# A minibinder against a monosaccharide-transporting ATPase

The starting design is a 67-residue minibinder that lays its second and fourth helices against a patch of helices and loops on its target, a monosaccharide-transporting ATPase. All structures and effects on binding here are computed predictions, presumably reasonable guesses but not measurements.

Target sequence: MTSEHTLAVRDLTVHYGAVPAVTGVSMEVKGGSIVSLIGANGAGKSTLIKAITGLVKVRSGEVTLGGKPLTNRAPNVILDHGIALVPEGRRLFGGMTVRENLEMGAYRIRDAARQAELLDTCLRYFPDLKAKLASDASSLSGGQQQMVAVARALMSAPSVLLLDEPTIGLAPAFVNVISAVVRDVNRQGVTVLLVEQNAEVALRVSHHAYVLESGRVVKHGPSDVFLHDPDIKKAYLGL

Starting design: KYTKQEYKDLIYSIEINSGDAQMELAALLVVAYRNFGDEEIIKIVEKISEKYKDNDNFQYVLKKLLK

The two are predicted to dock like this:
Amino acid sequence: MTSEHTLAVRDLTVHYGAVPAVTGVSMEVKGGSIVSLIGANGAGKSTLIKAITGLVKVRSGEVTLGGKPLTNRAPNVILDHGIALVPEGRRLFGGMTVRENLEMGAYRIRDAARQAELLDTCLRYFPDLKAKLASDASSLSGGQQQMVAVARALMSAPSVLLLDEPTIGLAPAFVNVISAVVRDVNRQGVTVLLVEQNAEVALRVSHHAYVLESGRVVKHGPSDVFLHDPDIKKAYLGL
Amino acid sequence: KYTKQEYKDLIYSIEINSGDAQMELAALLVVAYRNFGDEEIIKIVEKISEKYKDNDNFQYVLKKLLK
């Protein structure tokens, strides 16, 4: 079951004009696992997410899901393979309610009973949103807006969830809630790629981690090993 | 938040060939319709809906939100 949801990147190179953003990046998100991508701002994490989702052109290399080619395909085609993205910056639709933002996440799902089940599930993950369903999404706190962004992605019933710095700038209580939901979603069989600048959050949530520096993978391994790695602690965990 | 002209500029800047552009375009049309609702905006909604008449996901979202 999990091999069809394995996301793989092989020798991927992306340039912006003449400027390389990622060079020869290889990584794998095994189906049913949580894999994190950590690195400083500017290391190429956003470029890699954009390349996977077809938002930037891959110069060379490959992106596959379950062995099926996704490289340089249109973003809507890629997402139709069951991929959902929680983008950096929340990107909620202002002037629309929380309920409307969530319901837009289910645009590939026509069955009203299934949509209602997904909404109920999202409100169990994020019960604070129940009282806010009729509120304009832009009126919520930053942490609650991030909960809506995650819930909106989950409304598509994804097999693969990509999260682009979902906890940046959030108070610890919100970080804990989002991290717990990511683990719960993964336990339900969802494959997860978690991109985080906060290495401690990423390593505590994920099974395997990749360290990106200056557009290259410099290290990867089990997340629990990395939590105790002196070099990772020094460079990324604030020791 | 935006003026009518700013909504028009944003609506015409989007092609449904990237990411969640389907949802973004549908949201802009609906918000512009709710805020202004005049003949000009209605014609824009109709024109964009016709342009993407074969995009089932966009049509579904647009119709659901315009109810």

On binder helix 2, Met23, Glu24 and Ala27 gather around the target's Phe93, Val31 rests on the target's Gly95, and Arg34 pairs with the target's Glu100. On helix 4, Asn57, Tyr60 and Val61 meet the target's Tyr107, while Leu65 lies against the target's Met96, Glu100 and Met104.

Each mutant carries a replacement in the binder and is compared with the baseline, the best design up to that point.

## The two helices and the loop before helix 2

Binder Asn57 lies against the target's Tyr107 and hydrogen-bonds to its Arg110. Does Asn57Arg leave binding better or worse than the baseline?

Worse, by prediction. The mutant cannot be placed on the target with confidence, so its contacts are unknown. A long, positive side chain beside the target's Arg110 plausibly trades a hydrogen bond for repulsion.

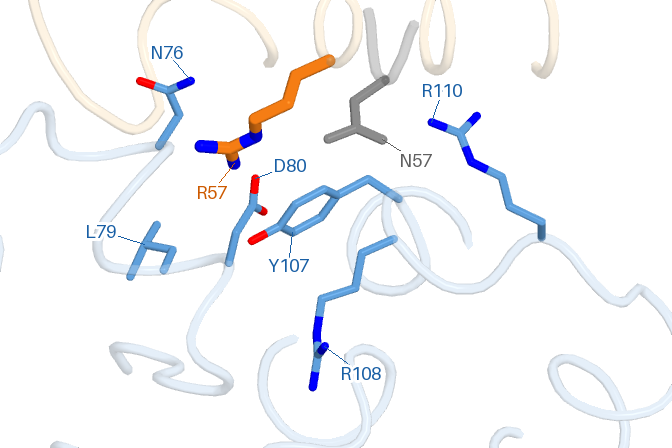
Asn57Arg, with the old side chain in gray, the new one in orange, and target residues including Tyr107, Arg108 and Arg110 in blue. In every panel, a dashed line is a polar contact in that particular model; some don't hold up in repeat predictions, and the text doesn't count them.

Val30, on binder helix 2, has no consistent contact with the target. Can you order Val30Glu without worrying about losing binding?

No, binding is predicted to drop, and no reliable pose emerges. One possibility is that the new carboxylate sits too near the target's Glu100.

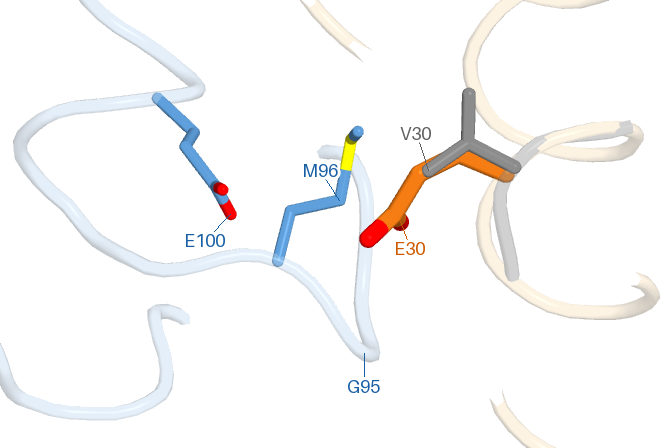
Val30Glu, laid onto the baseline's pose, with target Gly95, Met96 and Glu100.

Ser18, in a binder loop, grazes the target's Leu55 and Pro75. Where does Ser18Tyr belong: stronger binder, weaker binder or no change?

No change is predicted. Tyrosine brushes the same residues and the target's Asn76, apparently burying too little of its ring to matter. Ser18 stays.

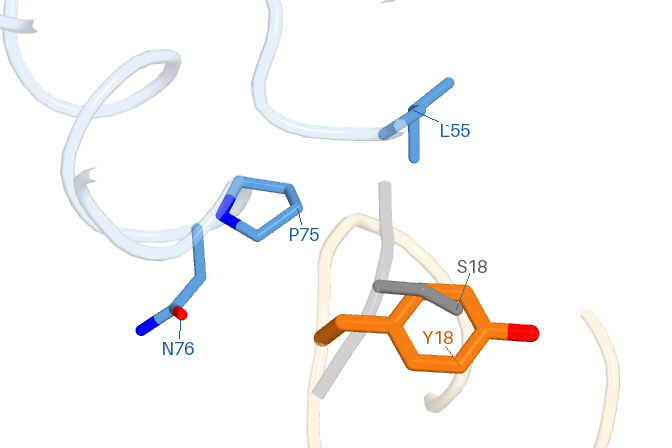
Ser18Tyr with target Leu55, Pro75 and Asn76.

Binder Met23 nestles among the target's Phe93, Met104 and Tyr107. Is binding better or worse with Met23Tyr?

It is expected to be worse, and the mutant's placement is uncertain. Flexible methionine can bend to fit between these side chains, whereas a rigid ring with a polar tip probably cannot.

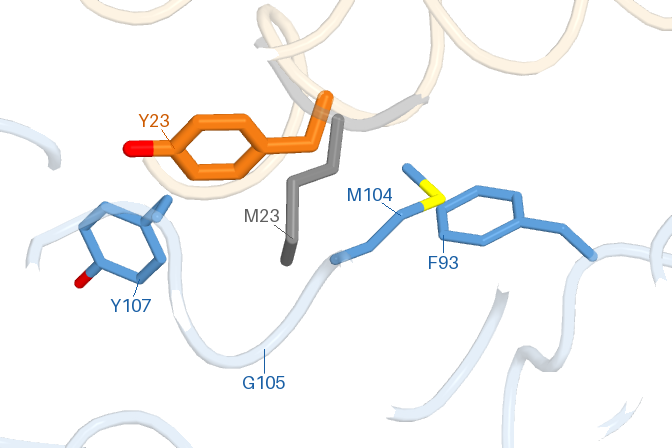
Met23Tyr with target Phe93, Met104 and Tyr107.

Binder Tyr60 leans on the target's Tyr107 and Arg110 and hydrogen-bonds to its Gln115. Is Tyr60Leu safe to order?

No, predicted binding falls. There is no dependable pose to inspect, but leucine lacks both the flat ring and the hydroxyl, and either loss could matter.

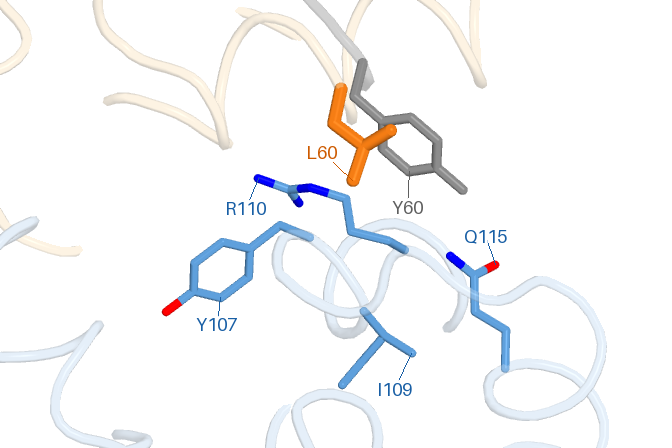
Tyr60Leu with target Tyr107, Arg110 and Gln115.

Asp20, on binder helix 2, only skims the target's Leu79 and Tyr107. Would you sort Asp20Ser as stronger, weaker or unchanged?

Unchanged, as modelled. Serine makes no lasting target contact, though binder Val31 picks up the target's Met96. The aspartate seems to contribute little, but the replacement brings no gain and is not kept.

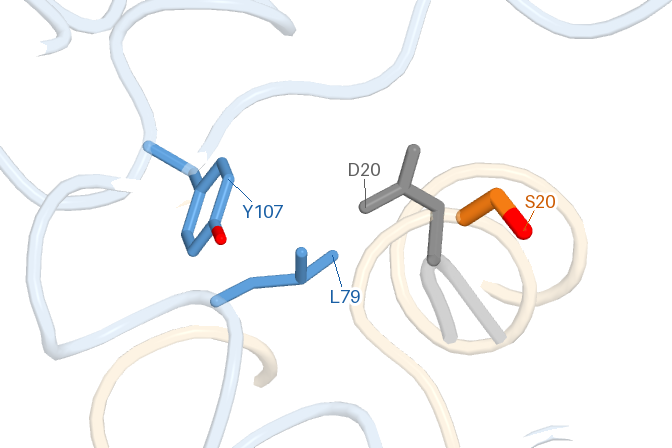
Asp20Ser with target Leu79 and Tyr107.

## Helix 4 and the target's methionines

Binder Val61 sits against the target's Met104 and Tyr107. Does Val61Leu bind better or worse than the baseline, which is still the starting design?

Better, according to the prediction. Leucine has the same partners, and binder Val31 gains contact with the target's Met96. That extra contact also appears with Asp20Ser to no benefit, so the likelier cause is that the longer side chain fills the space more snugly. Val61Leu joins the baseline.

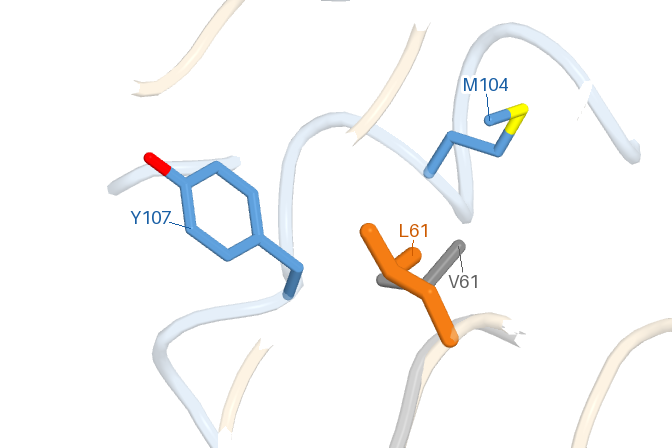
Val61Leu with target Met104 and Tyr107.

In this baseline, binder Leu65 touches the target's Met96 and Met104. Can you order Leu65Phe without risking binding?

Yes, predicted binding improves greatly. Phenylalanine keeps both methionines and also reaches the target's Glu100 and Glu103, although binder Ala27 loses touch with the target's Met104. Aromatic rings pack well against methionine, and this one probably covers the nonpolar stems of the glutamates too. The baseline becomes Val61Leu/Leu65Phe.

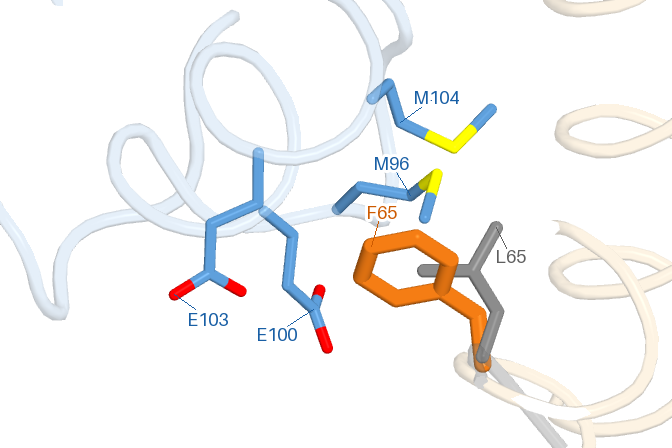
Leu65Phe with target Met96, Glu100, Glu103 and Met104.

## The rim and the middle of the interface

Binder Ser18 still has only glancing contact with the target's Leu55 and Pro75. Which bin takes Ser18Asp: stronger, weaker or no change?

No change is expected. Aspartate settles against the target's Leu55, and binder Ala27 regains the target's Met104, yet neither brings an evident benefit. With serine, tyrosine and aspartate faring alike, the position looks tolerant. The baseline keeps serine.

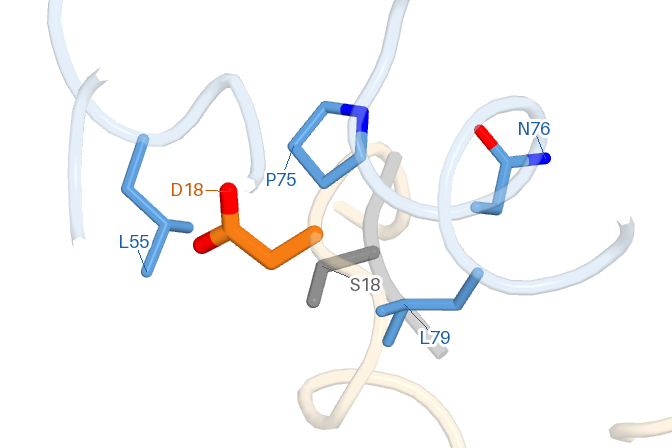
Ser18Asp with target Leu55, Pro75, Asn76 and Leu79.

Ala26, on binder helix 2, just reaches the target's Met104. Does Ala26Ile leave the binder holding the target better or worse than the baseline does?

Worse, in the computed comparison. Isoleucine does press on that methionine, but binder Glu24 loses a salt bridge to target Arg91, binder Val31 leaves target Met96, and binder Tyr60 leaves target Tyr107. The bulky, branched side chain may act as a wedge, making one contact at the expense of its neighbours.

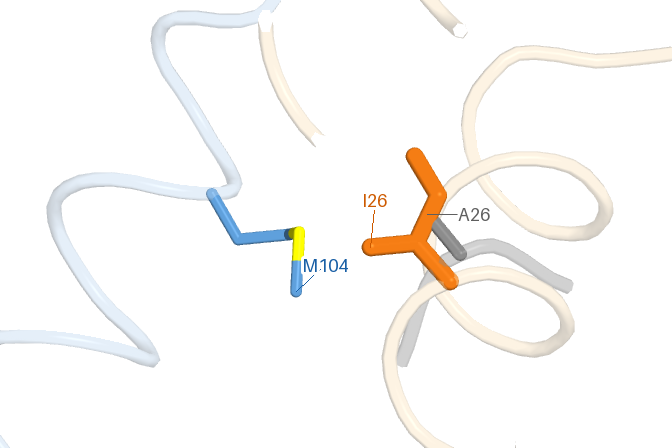
Ala26Ile with target Met104.

In the baseline, binder Tyr60 retains its packing against the target's Tyr107 and Arg110 and its hydrogen bond to the target's Gln115. Could you order Tyr60Lys with no fear for binding?

No, binding is predicted to fall sharply. Lysine puts a positive charge near the target's Arg110, and binder Glu24 parts from the target's Phe93. A new salt bridge from binder Lys64 to target Glu103 does not make up the loss. Since uncharged leucine also fares poorly here, losing tyrosine is probably costly in itself, with repulsion adding to the damage.

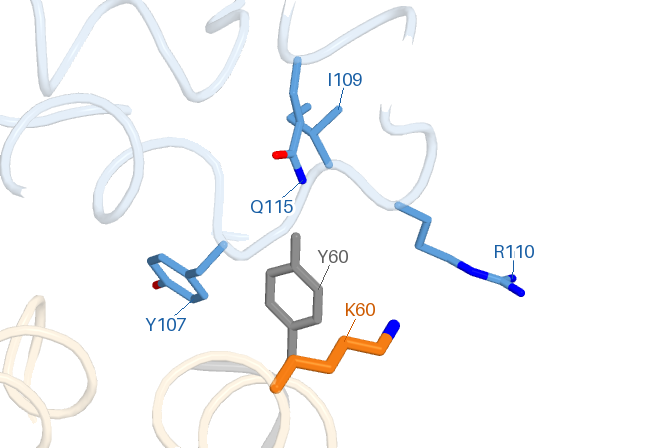
Tyr60Lys with target Tyr107, Arg110 and Gln115.

Binder Asp20 now grazes only the target's Leu79. Is Asp20Leu a stronger binder, a weaker one or no different?

A stronger one, by prediction. Leucine packs against the target's Pro87, Arg91 and Phe93, and binder Asn17 comes to rest on the target's Leu55. Serine removes the same charge to no effect, so the gain likely comes from covering nonpolar surface that the polar side chains leave unused. The baseline becomes Asp20Leu/Val61Leu/Leu65Phe.

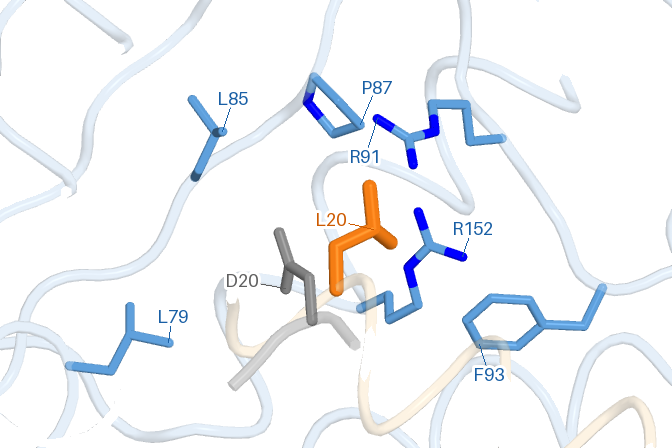
Asp20Leu with target Leu79, Pro87, Arg91 and Phe93.

## The binder's loops

Binder Asn55 has no regular partner on the target. Is binding better or worse after Asn55Arg?

Neither; predicted binding is about equal. Arginine merely brushes the target's Asn76 and probably stays mostly in solvent. It is not carried forward.

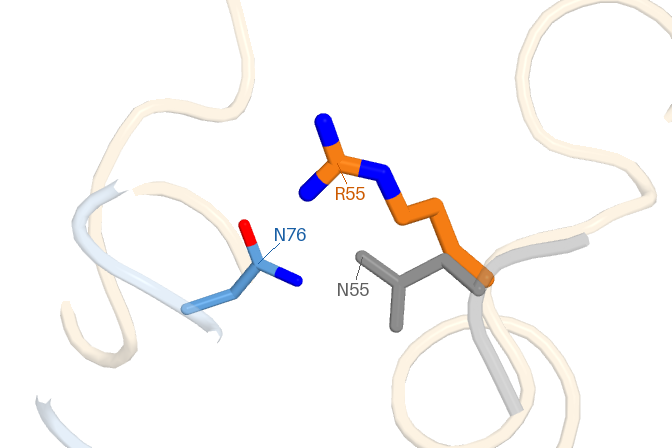
Asn55Arg with target Asn76.

Binder Ile16 also lacks a stable target contact. Can Ile16Val be ordered without giving up binding?

Yes, binding is expected to hold steady. Valine finds no partner either, so the missing methyl group seems irrelevant to the interface. The baseline keeps Ile16.

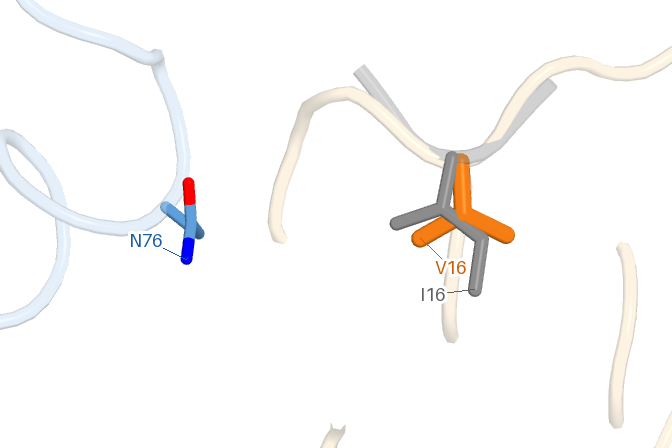
Ile16Val with target Asn76.

## The helices and their charged and nonpolar neighbours

Binder Asn57 now lies against the target's Tyr107 and Arg108 and hydrogen-bonds to its Arg110. Does Asn57Asp go under stronger, weaker or no change?

No change, as computed. Aspartate keeps the target's Tyr107 and forms salt bridges with both arginines, while binder Asn17 slips off the target's Leu55. The cost of stripping water from the charges may cancel their attraction. This positive patch thus seems to accept a short neutral or acidic side chain, in contrast to arginine. Asn57 stays.

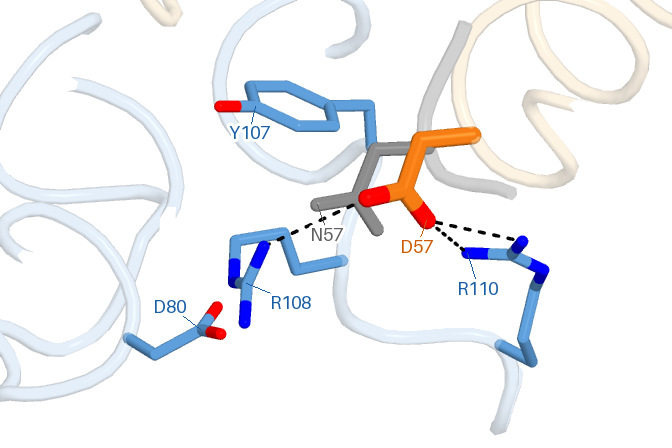
Asn57Asp with target Tyr107, Arg108 and Arg110.

Binder Ala26 remains in faint contact with the target's Met104. Does Ala26Gly bind better or worse than the baseline?

Neither; modelled binding is much the same. Glycine still skims the methionine, though binder Tyr60 loses its packing on the target's Tyr107. Taken with the isoleucine mutant, this suggests that the position mainly needs to be small. Alanine is retained.

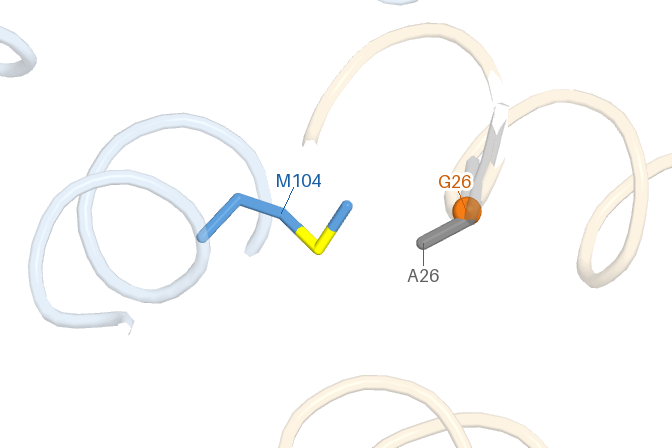
Ala26Gly with target Met104.

Binder Arg34 forms a salt bridge with the target's Glu100. Can you order Arg34Glu and count on keeping binding?

No, a large drop is predicted. Glutamate sets a negative charge beside the target's Glu100, presumably turning attraction into repulsion. Other contacts shift too: the target's Met96 meets binder Ala27 and Val30 instead of Val31, and binder Asn17 loses the target's Leu55. Arg34 stays.

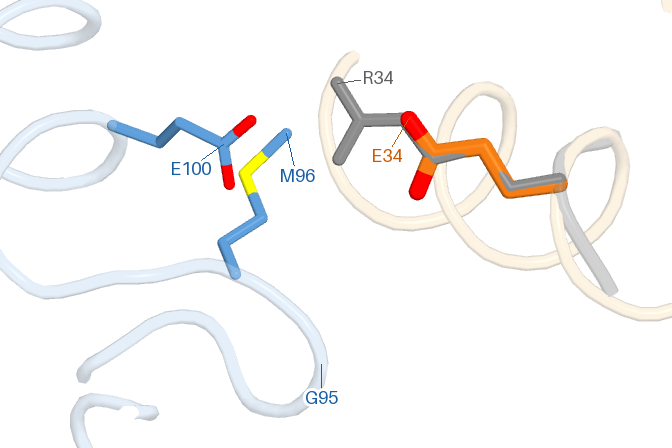
Arg34Glu with target Gly95, Met96 and Glu100.

## The whole interface

The best design of the series is Asp20Leu/Val61Leu/Leu65Phe. It is predicted to bind far better than the starting design, and its interface is modelled with confidence.

Final sequence: KYTKQEYKDLIYSIEINSGLAQMELAALLVVAYRNFGDEEIIKIVEKISEKYKDNDNFQYLLKKFLK

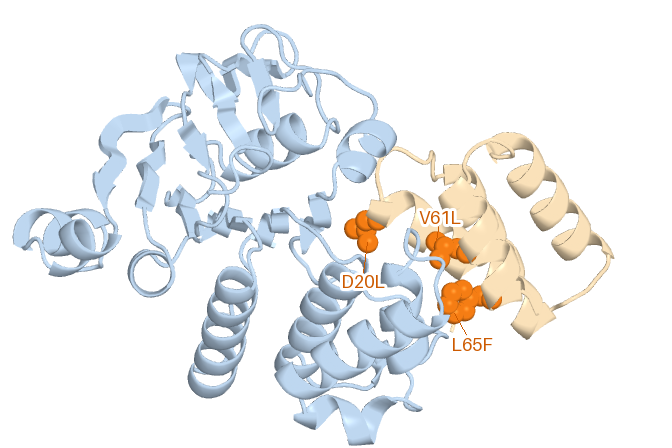
The final complex, with the target in pale blue, the binder in pale orange, and binder Leu20, Leu61 and Phe65 as orange spheres.

The predictions favor a binder that covers the target's Phe93, Met96, Met104 and Tyr107 with well-fitted nonpolar side chains. On the binder, that means phenylalanine at 65, which gives the largest gain, leucine at 20 and 61, and flexible methionine at 23. Around this core they favor complementary polar groups: tyrosine at 60 against the target's Arg110 and Gln115, arginine at 34 opposite its Glu100, and asparagine or aspartate at 57 beside its Arg108 and Arg110.

They disfavor a positive charge at binder position 57 or 60, glutamate at 30 or 34, leucine in place of the ring at 60, tyrosine at 23, and bulk at 26, where alanine or glycine fits. Binder loop positions 16, 18 and 55 tolerate the replacements tried but gain nothing from them.